Researcher: How does the starting nanobody sit on its target, the divalent-cation tolerance protein CutA from Shewanella?

Target: MQPEYLMVITTCPDHDCAQRIASALVQAKLAACVQIVSPVTSVYHWQEQVCQETEYPLHIKCQAKHYQQLQQELQNLHPYEVPQIVAVPLTYGLPAYFDWIKDTTQP

Starting design: QVQLQESGGGLVQPGGSLRLSCAASGTTVSSYMMGWYRQAPGKERELVASILKNGVILYAESVEGRFTISRDNVKNTLYLQMNSLKPEDTAMYYCRDYGRRSWGQGTQVTVSS

Folding the sequences together gives this model.
């Protein structure tokens, strides 16, 4: 079954980038809400080395039908060449909250 | 392979100036967001200044008006002009290419009488 609502996740290199991207997505009505999460330690392979970096996750609440447009705008705004952009379905939720997402995301 | 090499650090007195350079290879300083970070002993690494892909420049509040970030596309080099230096500016300074997720090795700046 195709989800109707998503939480999209990306990670930013610092708080200013996180704030800039969060504001842009809400202003464009692609996201209803973007939470800037407390920093995390990301551990990953890059250029044949294990790297460790502090990053700021964004939790983006949106409608699934806008995902492609949201992904394009996020790629355009994101400072990384290949950013993490993944989505998880919101399988259950408060109906009024989902209605609010729908009503506020009309790009 | 991306390489970022910082230079221009040193020991200066309060009120002095330094110009840091970050020579890039394997990437172009104009292709992605670039930035300068610093890390003082016992503190976390913090953003000092950045140039976004669209050319917008951002400064940390603590350095605004004193530091200037710029880039030279011909020399493929990122700069940080640091004026009116204070003891609290003492740190290891790092260049960052955000797109390529790359850091330089750092150059030490020490402000002390």
């Amino acid at each position: 079954m195709q989800p109707e609502y998503l939480m999209v996740i990306t990670t930013c290199p610092d708080h200013d980038c996180a704030q800039r991207i969060a504001s842009a997505l809400v202003q464009a009505k692609l996201a209803a809400c973007v939470q800037i999460v407390s920093p995390v330690t990301s551990v990953y392979h890059w250029q044949e080395q294990v790297c460790q970096e502090t990053e700021y996750p964004l939790h983006i609440k949106c409608q699934a039908k806008h995902y492609q447009q949201l992904q394009q705008e996020l790629q355009n705004l994101h400072p990384y060449e290949v950013p993490q952009i993944v989505a998880v379905p919101l399988t259950y939720g408060l109906p009024a909250y989902f209605d609010w997402i729908k009503d506020t995301t009309q790009p | 392979q991306v390489q970022l090499q910082e230079s221009g650090g040193g020991l200066v007195q309060p009120g002095g100036s330094l110009r840091l350079s970050c020579a890039a290879s394997g990437t172009t300083v104009s292709s992605y967001m670039m930035g300068w970070y610093r890390q003082a002993p016992g503190k976390e690494r913090e953003l000092v200044a950045s140039i976004l892909k669209n050319g917008v420049i951002l400064y940390a509040e603590s350095v605004e008006g004193r530091f200037t970030i710029s880039r030279d596309n011909v020399k493929n080099t990122l700069y940080l002009q640091m004026n009116s230096l204070k003891p609290e500016d003492t740190a290891m300074y790092y260049c960052r290419d955000y797109g390529r997720r790359s850091w330089g090795q750092g150059t030490q700046v020490t402000v002390s009488s």

Modeller: All structures and binding effects here are model predictions, and experiments might disagree. Numbering is sequential along each chain, not an antibody scheme.

The binder's CDR3 lies along the target's Pro79–Val82 loop and reaches target Pro13 and Trp46. CDR1 meets target Cys17, Pro79 and Glu81, and CDR2 meets target Arg20. Framework residues Tyr37 and Trp103 hydrogen-bond to target Asp14 and Glu53, respectively.

Researcher: What happens with the binder mutations p.Arg101Tyr and p.Ser102Arg, in CDR3?

Modeller: Arg101 rests against target Trp46 and Tyr80 and hydrogen-bonds to the Val82 backbone, while Ser102 grazes Trp46 and Gln47. The pair is expected to hurt badly. No reliable binding arrangement emerges, and neither mutation can be singled out.

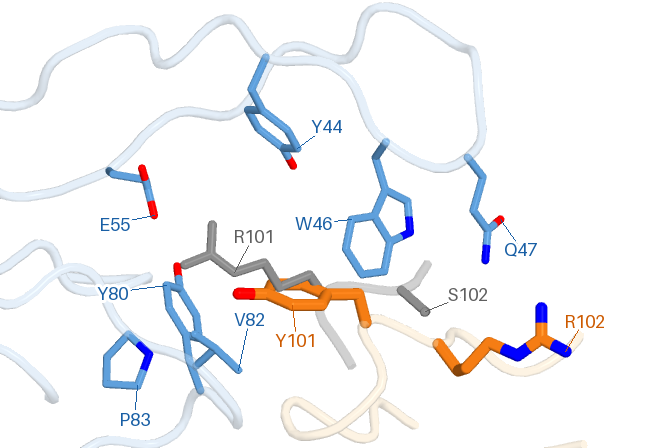
Mutations p.Arg101Tyr and p.Ser102Arg near target Trp46, Gln47 and Tyr80, with old side chains gray, new ones orange and target residues blue. In every panel, a dashed line is a polar contact in that particular model; the text counts only contacts that most of the models share.

Researcher: And p.Arg101Lys alone?

Modeller: It replaces the same arginine beside target Trp46, Tyr80 and Val82, and is expected to hurt greatly. The binder's placement is again uncertain. Charge alone seems insufficient: lysine lacks the flat guanidinium group that can both lie against rings and donate hydrogen bonds.

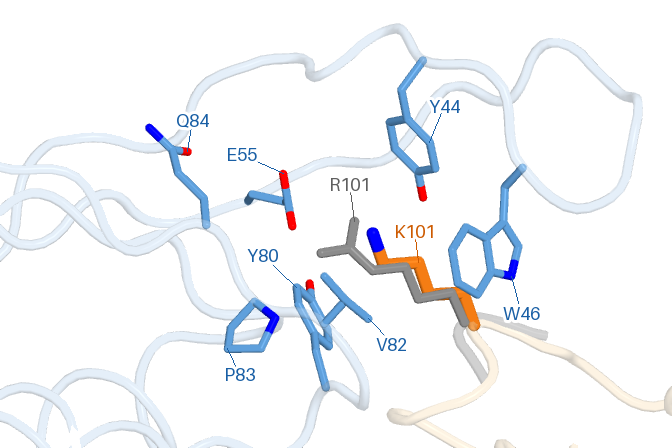
Mutation p.Arg101Lys near target Trp46, Tyr80 and Val82.

Researcher: What about p.Ser31Thr and p.Met33Ser in CDR1, with p.Leu58Phe in CDR2?

Modeller: Only Met33 has steady contacts, with target Cys17 and Pro79. This step is expected to help and becomes the running best. Ser33 hydrogen-bonds to the target's Pro79 backbone, Phe58 lies against target Arg20, and Thr31 stays unengaged. Framework Leu47 also settles against target Asp14 and Asp16. The closer fit may explain the gain, but the credit cannot be divided.

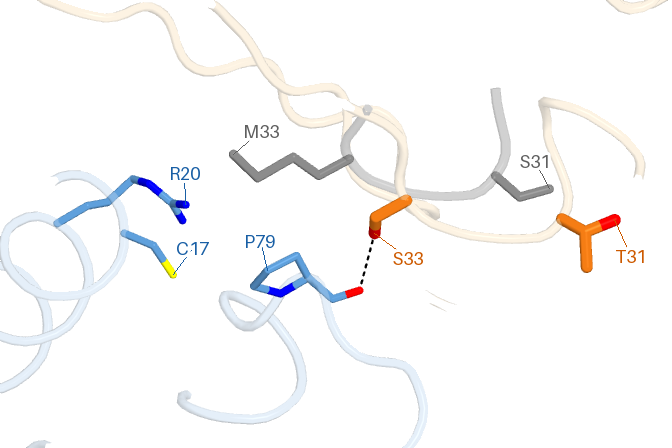
Mutations p.Met33Ser and p.Ser31Thr, with target Cys17, Arg20 and Pro79.

Researcher: How does p.Tyr32Ser fare on that design?

Modeller: This CDR1 tyrosine leans on target Glu81, and replacing it is expected to hurt severely. Serine makes no lasting contact, and binder Lys53 loses its salt bridge to Glu81. The ring probably helps hold that glutamate in place.

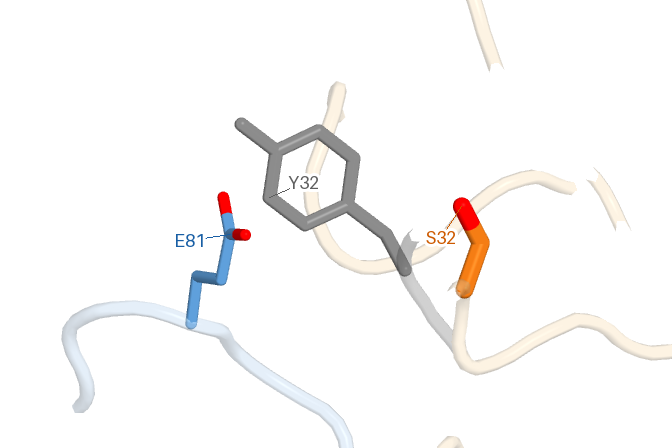
Mutation p.Tyr32Ser beside target Glu81.

Researcher: Suppose p.Leu52Thr and p.Phe58Gln in CDR2 come with p.Tyr98His in CDR3?

Modeller: Leu52 touches target Leu77 and Pro79, Phe58 touches Arg20, and Tyr98 touches Pro13, Pro79 and Tyr80. Together the mutations are expected to hurt heavily. Thr52 and Gln58 only skim the target, and His98 keeps the prolines but loses Tyr80. Reduced nonpolar contact is a plausible cause.

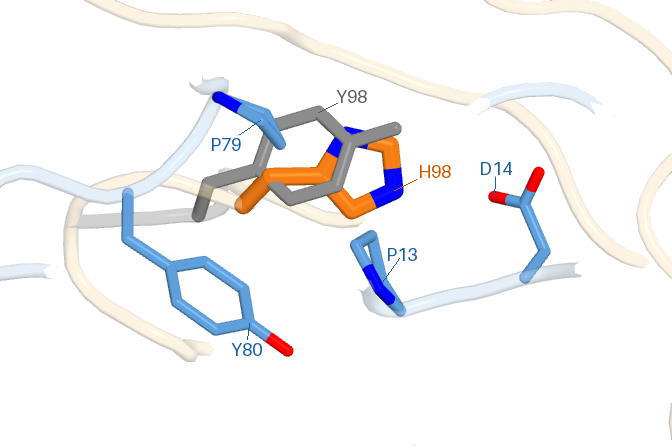
Mutation p.Tyr98His near target Pro13, Pro79 and Tyr80.

Researcher: And p.Tyr98His by itself?

Modeller: Replacing the ring that meets target Pro13, Pro79 and Tyr80 is expected to hurt badly even alone. No dependable complex is predicted. Histidine may be too polar for this largely hydrophobic patch.

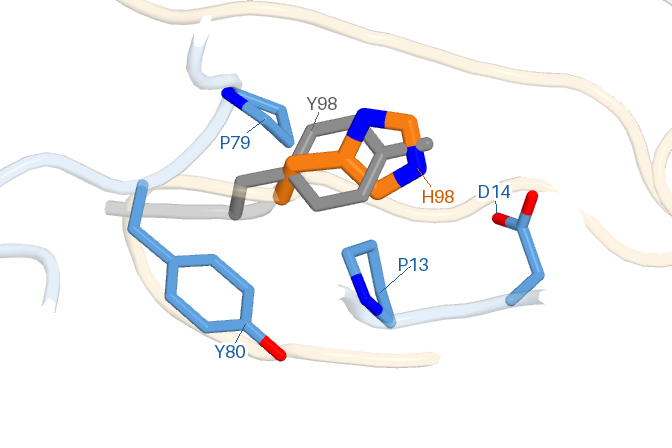
Mutation p.Tyr98His with target Pro13, Asp14, Pro79 and Tyr80.

Researcher: What do p.Arg96Asn and p.Arg100Leu do in CDR3?

Modeller: Arg96 brushes target Pro13, Glu53 and Tyr80, and Arg100 bonds through its backbone to Trp46. This step is expected to hurt. Leu100 keeps the backbone bond, while Asn96 falls out of contact. Removing positive charge near the target's glutamates may be the cost.

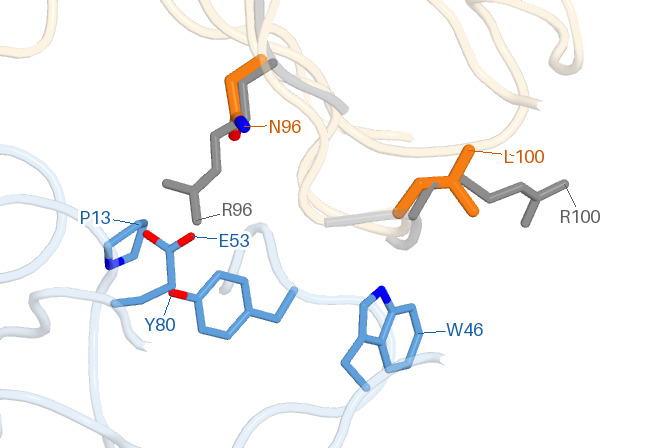
Mutations p.Arg100Leu and p.Arg96Asn near target Trp46 and Glu53.

Researcher: What about p.Asn54Ser in CDR2 with p.Arg96Met?

Modeller: Asn54 hydrogen-bonds to the target's Asn76 backbone, and Arg96 has those same light contacts. Little change is expected, so the running best stands. Neither replacement engages the target, suggesting that both old contacts are dispensable here.

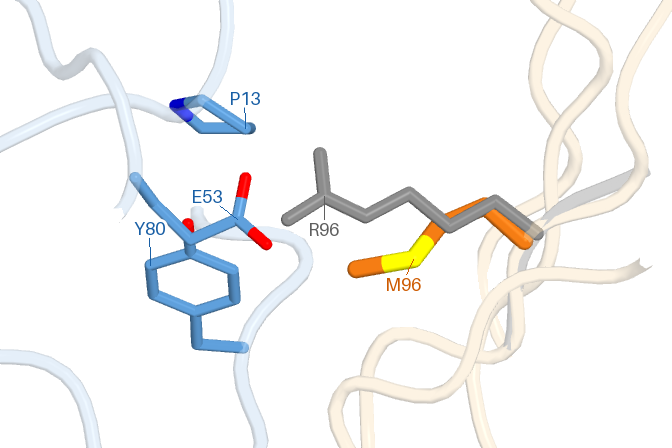
Mutation p.Arg96Met near target Pro13, Glu53 and Tyr80.

Researcher: How about p.Leu52Phe?

Modeller: Leu52 sits against target Leu77 and Pro79, and the swap is expected to hurt. Phe52 keeps Pro79 but trades Leu77 for Arg20, while binder Ser33 loses its hydrogen bond. Perhaps the ring disturbs its neighbours without offering a polar bond in return.

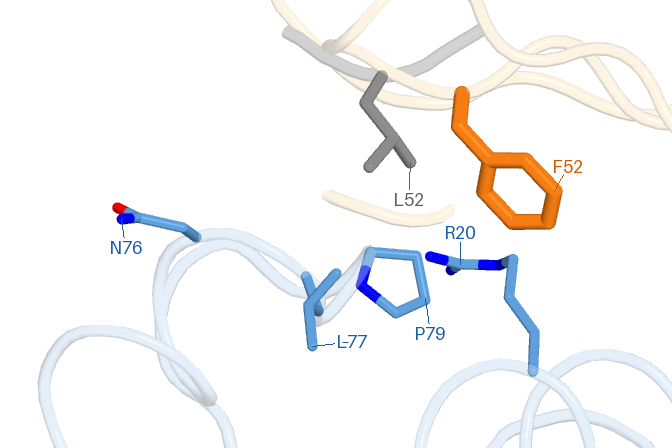
Mutation p.Leu52Phe among target Arg20, Leu77 and Pro79.

Researcher: And p.Phe58Ile?

Modeller: Phe58 covers target Arg20. The mutation is expected to be about neutral and is not kept. Isoleucine covers Arg20 too, so aromaticity seems unnecessary here.

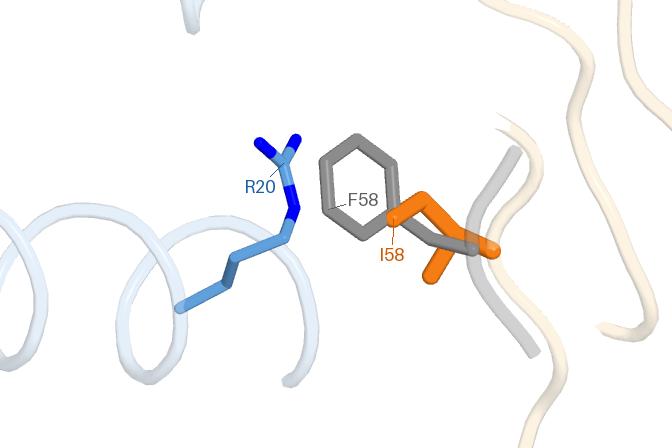
Mutation p.Phe58Ile beside target Arg20.

Researcher: What if p.Tyr32Ser is paired with p.Ser50Asn in CDR2?

Modeller: Tyr32 supports target Glu81, and Ser50 just reaches Arg20. The combination is expected to hurt greatly. Asn50 gains a hydrogen bond to target Asp14, but that apparently cannot offset losing the tyrosine, as Ser32 again makes no steady contact.

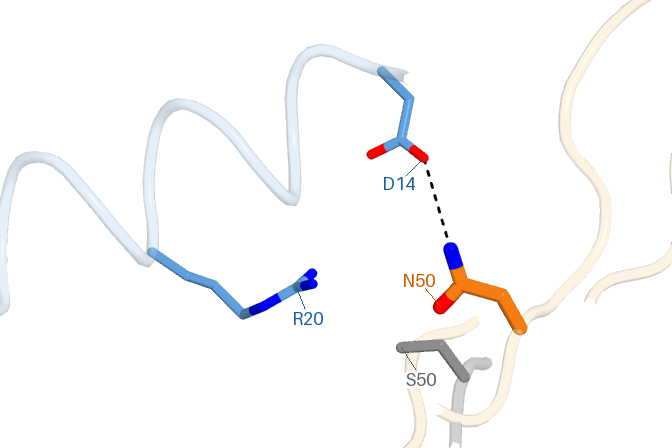
Mutation p.Ser50Asn near target Asp14 and Arg20.

Researcher: What of p.Tyr32Ile, p.Tyr98Glu and p.Arg100Met together?

Modeller: The old residues meet target Glu81, the Pro13–Pro79–Tyr80 patch and Trp46, respectively. This step is expected to hurt severely, and the binder finds no convincing position. A carboxylate in a hydrophobic patch near target Asp14 is one suspect, though it is not isolated.

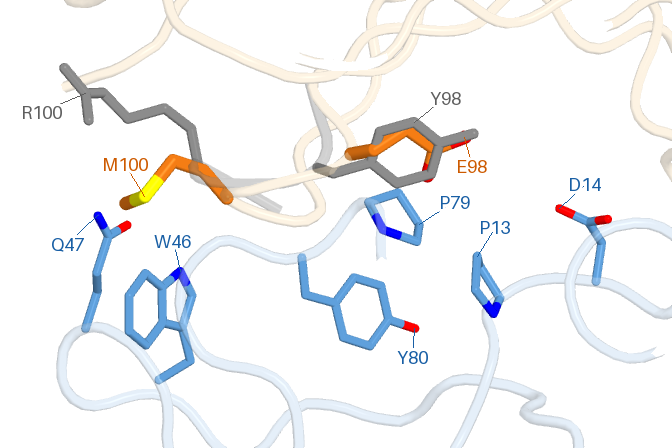
Mutations p.Tyr98Glu and p.Arg100Met near target Pro13, Asp14, Trp46 and Pro79.

Researcher: How does p.Ser33Asn compare?

Modeller: Ser33 touches target Pro79 and hydrogen-bonds to its backbone. Asparagine is expected to hurt. It keeps the touch but loses the bond, and binder Tyr37 and Leu47 let go of target Asp14. The larger side chain probably fits less well.

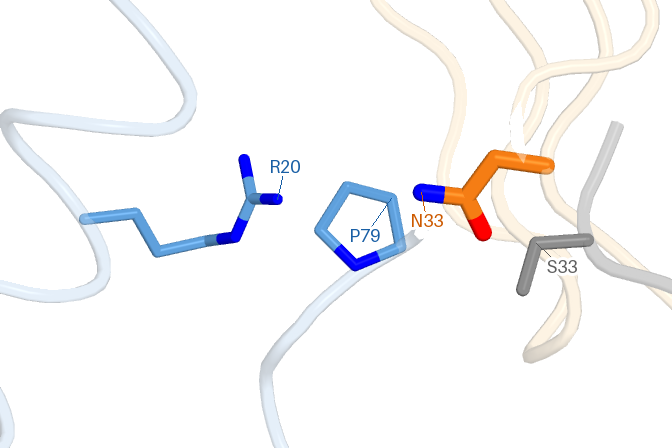
Mutation p.Ser33Asn near target Arg20 and Pro79.

Researcher: And p.Val56Leu in CDR2?

Modeller: Val56 has no lasting target contact. This mutation is expected to help, and it joins the running best. Leucine just reaches target Asn76 and Leu77, while binder Arg101 gains a hydrogen bond to target Tyr44 and Trp103 loses its bond to target Glu53. These modest shifts do not clearly explain the gain.

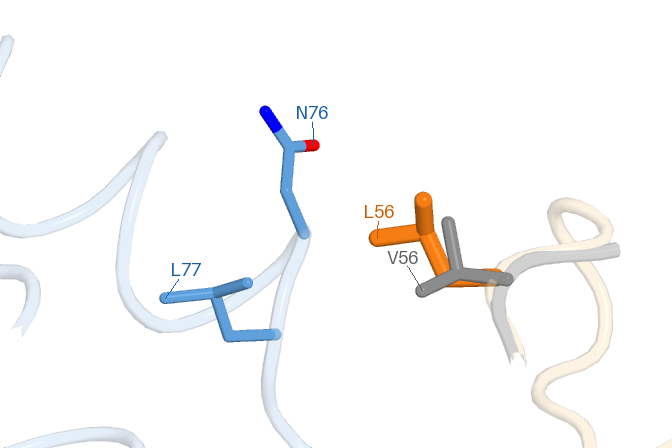
Mutation p.Val56Leu near target Asn76 and Leu77.

Researcher: What follows from p.Phe58Arg with p.Tyr98Phe?

Modeller: Phe58 lies on target Arg20, and Tyr98 on Pro13, Pro79 and Tyr80. The pair is expected to hurt badly. The binder shifts, with Arg58 forming a salt bridge to target Asp16 but crowding the like-charged Arg20. Phe98 loses target Tyr80. Either could be responsible.

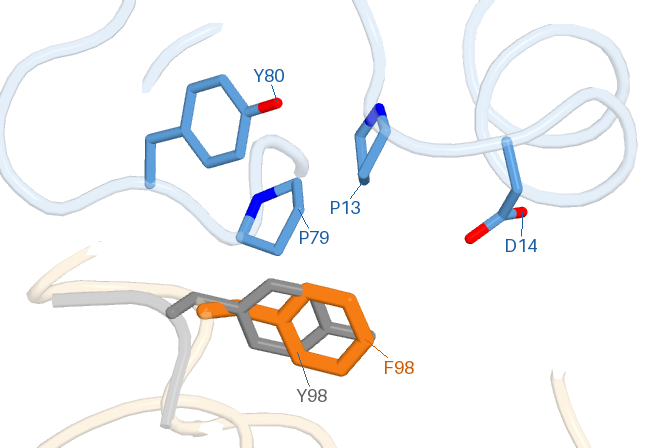
Mutation p.Tyr98Phe near target Pro13, Pro79 and Tyr80.

Researcher: And p.Leu52Tyr with p.Tyr98Ile?

Modeller: Leu52 contacts target Leu77 and Pro79, and Tyr98 occupies the same hydrophobic patch. This step is expected to help, giving a new running best. The binder shifts, and Tyr52 keeps Pro79 while hydrogen-bonding to target Arg20, which phenylalanine cannot do. Ile98 retains Pro13, Pro79 and Tyr80, and binder Lys53 and Arg96 gain bonds to the target's backbone. Adding polar bonds while keeping the patch covered may explain it, though neither mutation is isolated.

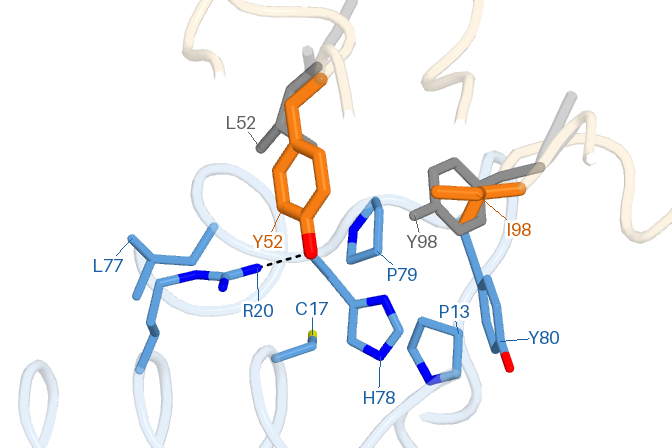
Mutations p.Tyr98Ile and p.Leu52Tyr with target Pro13, Arg20, Pro79 and Tyr80.

Researcher: What does p.Ser33Asp do there?

Modeller: Ser33 still hydrogen-bonds to the target's Pro79 backbone, and aspartate is expected to hurt heavily. Asp33 touches Pro79 without the bond, and binder Tyr52 loses contact with that proline. A carboxylate cannot donate to a backbone carbonyl and is probably costly to bury.

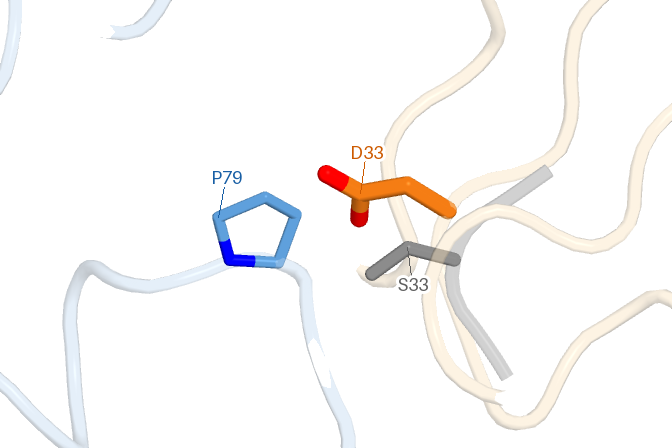
Mutation p.Ser33Asp beside target Pro79.

Researcher: Which design is best overall?

Modeller: The one carrying p.Ser31Thr, p.Met33Ser, p.Leu52Tyr, p.Val56Leu, p.Leu58Phe and p.Tyr98Ile. It is expected to bind far better than the start, with a confidently modelled interface.

Final design: QVQLQESGGGLVQPGGSLRLSCAASGTTVSTYSMGWYRQAPGKERELVASIYKNGLIFYAESVEGRFTISRDNVKNTLYLQMNSLKPEDTAMYYCRDIGRRSWGQGTQVTVSS

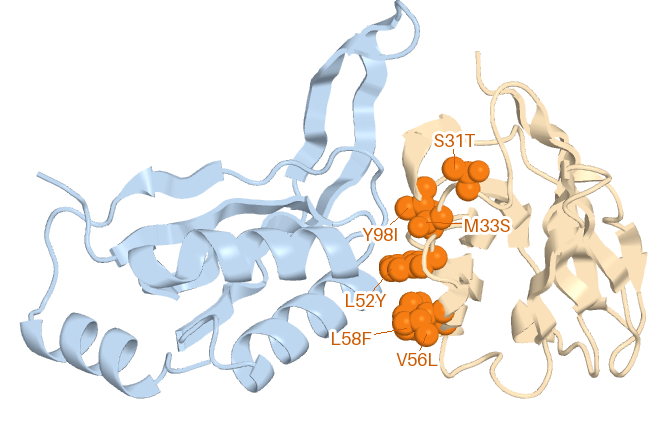
The final complex, with the target pale blue, the binder pale orange and side chains that differ from the start as orange spheres.

Researcher: So what does this target want from a binder?

Modeller: The predictions favor a close grip on its Pro79–Val82 loop. On the binder, that means arginine at 101 against target Tyr80 and Val82, tyrosine at 32 against Glu81, and a small hydrogen-bond donor, serine, at 33. Position 98 suits a hydrophobic side chain that reaches target Pro13, Pro79 and Tyr80 together.

Around target Arg20, they favor tyrosine at 52, at least alongside Ile98, and phenylalanine or isoleucine at 58, with leucine nearby at 56. Binder Tyr37 and Leu47 hold target Asp14, while Arg96, Arg100 and Arg101 pair with target Glu53, Glu81 and Glu55, respectively.

The predictions argue against lysine at 101, serine at 32, asparagine or aspartate at 33, phenylalanine at 52 and histidine at 98. Less certainly, they disfavor negative charge at 98 and positive charge at 58.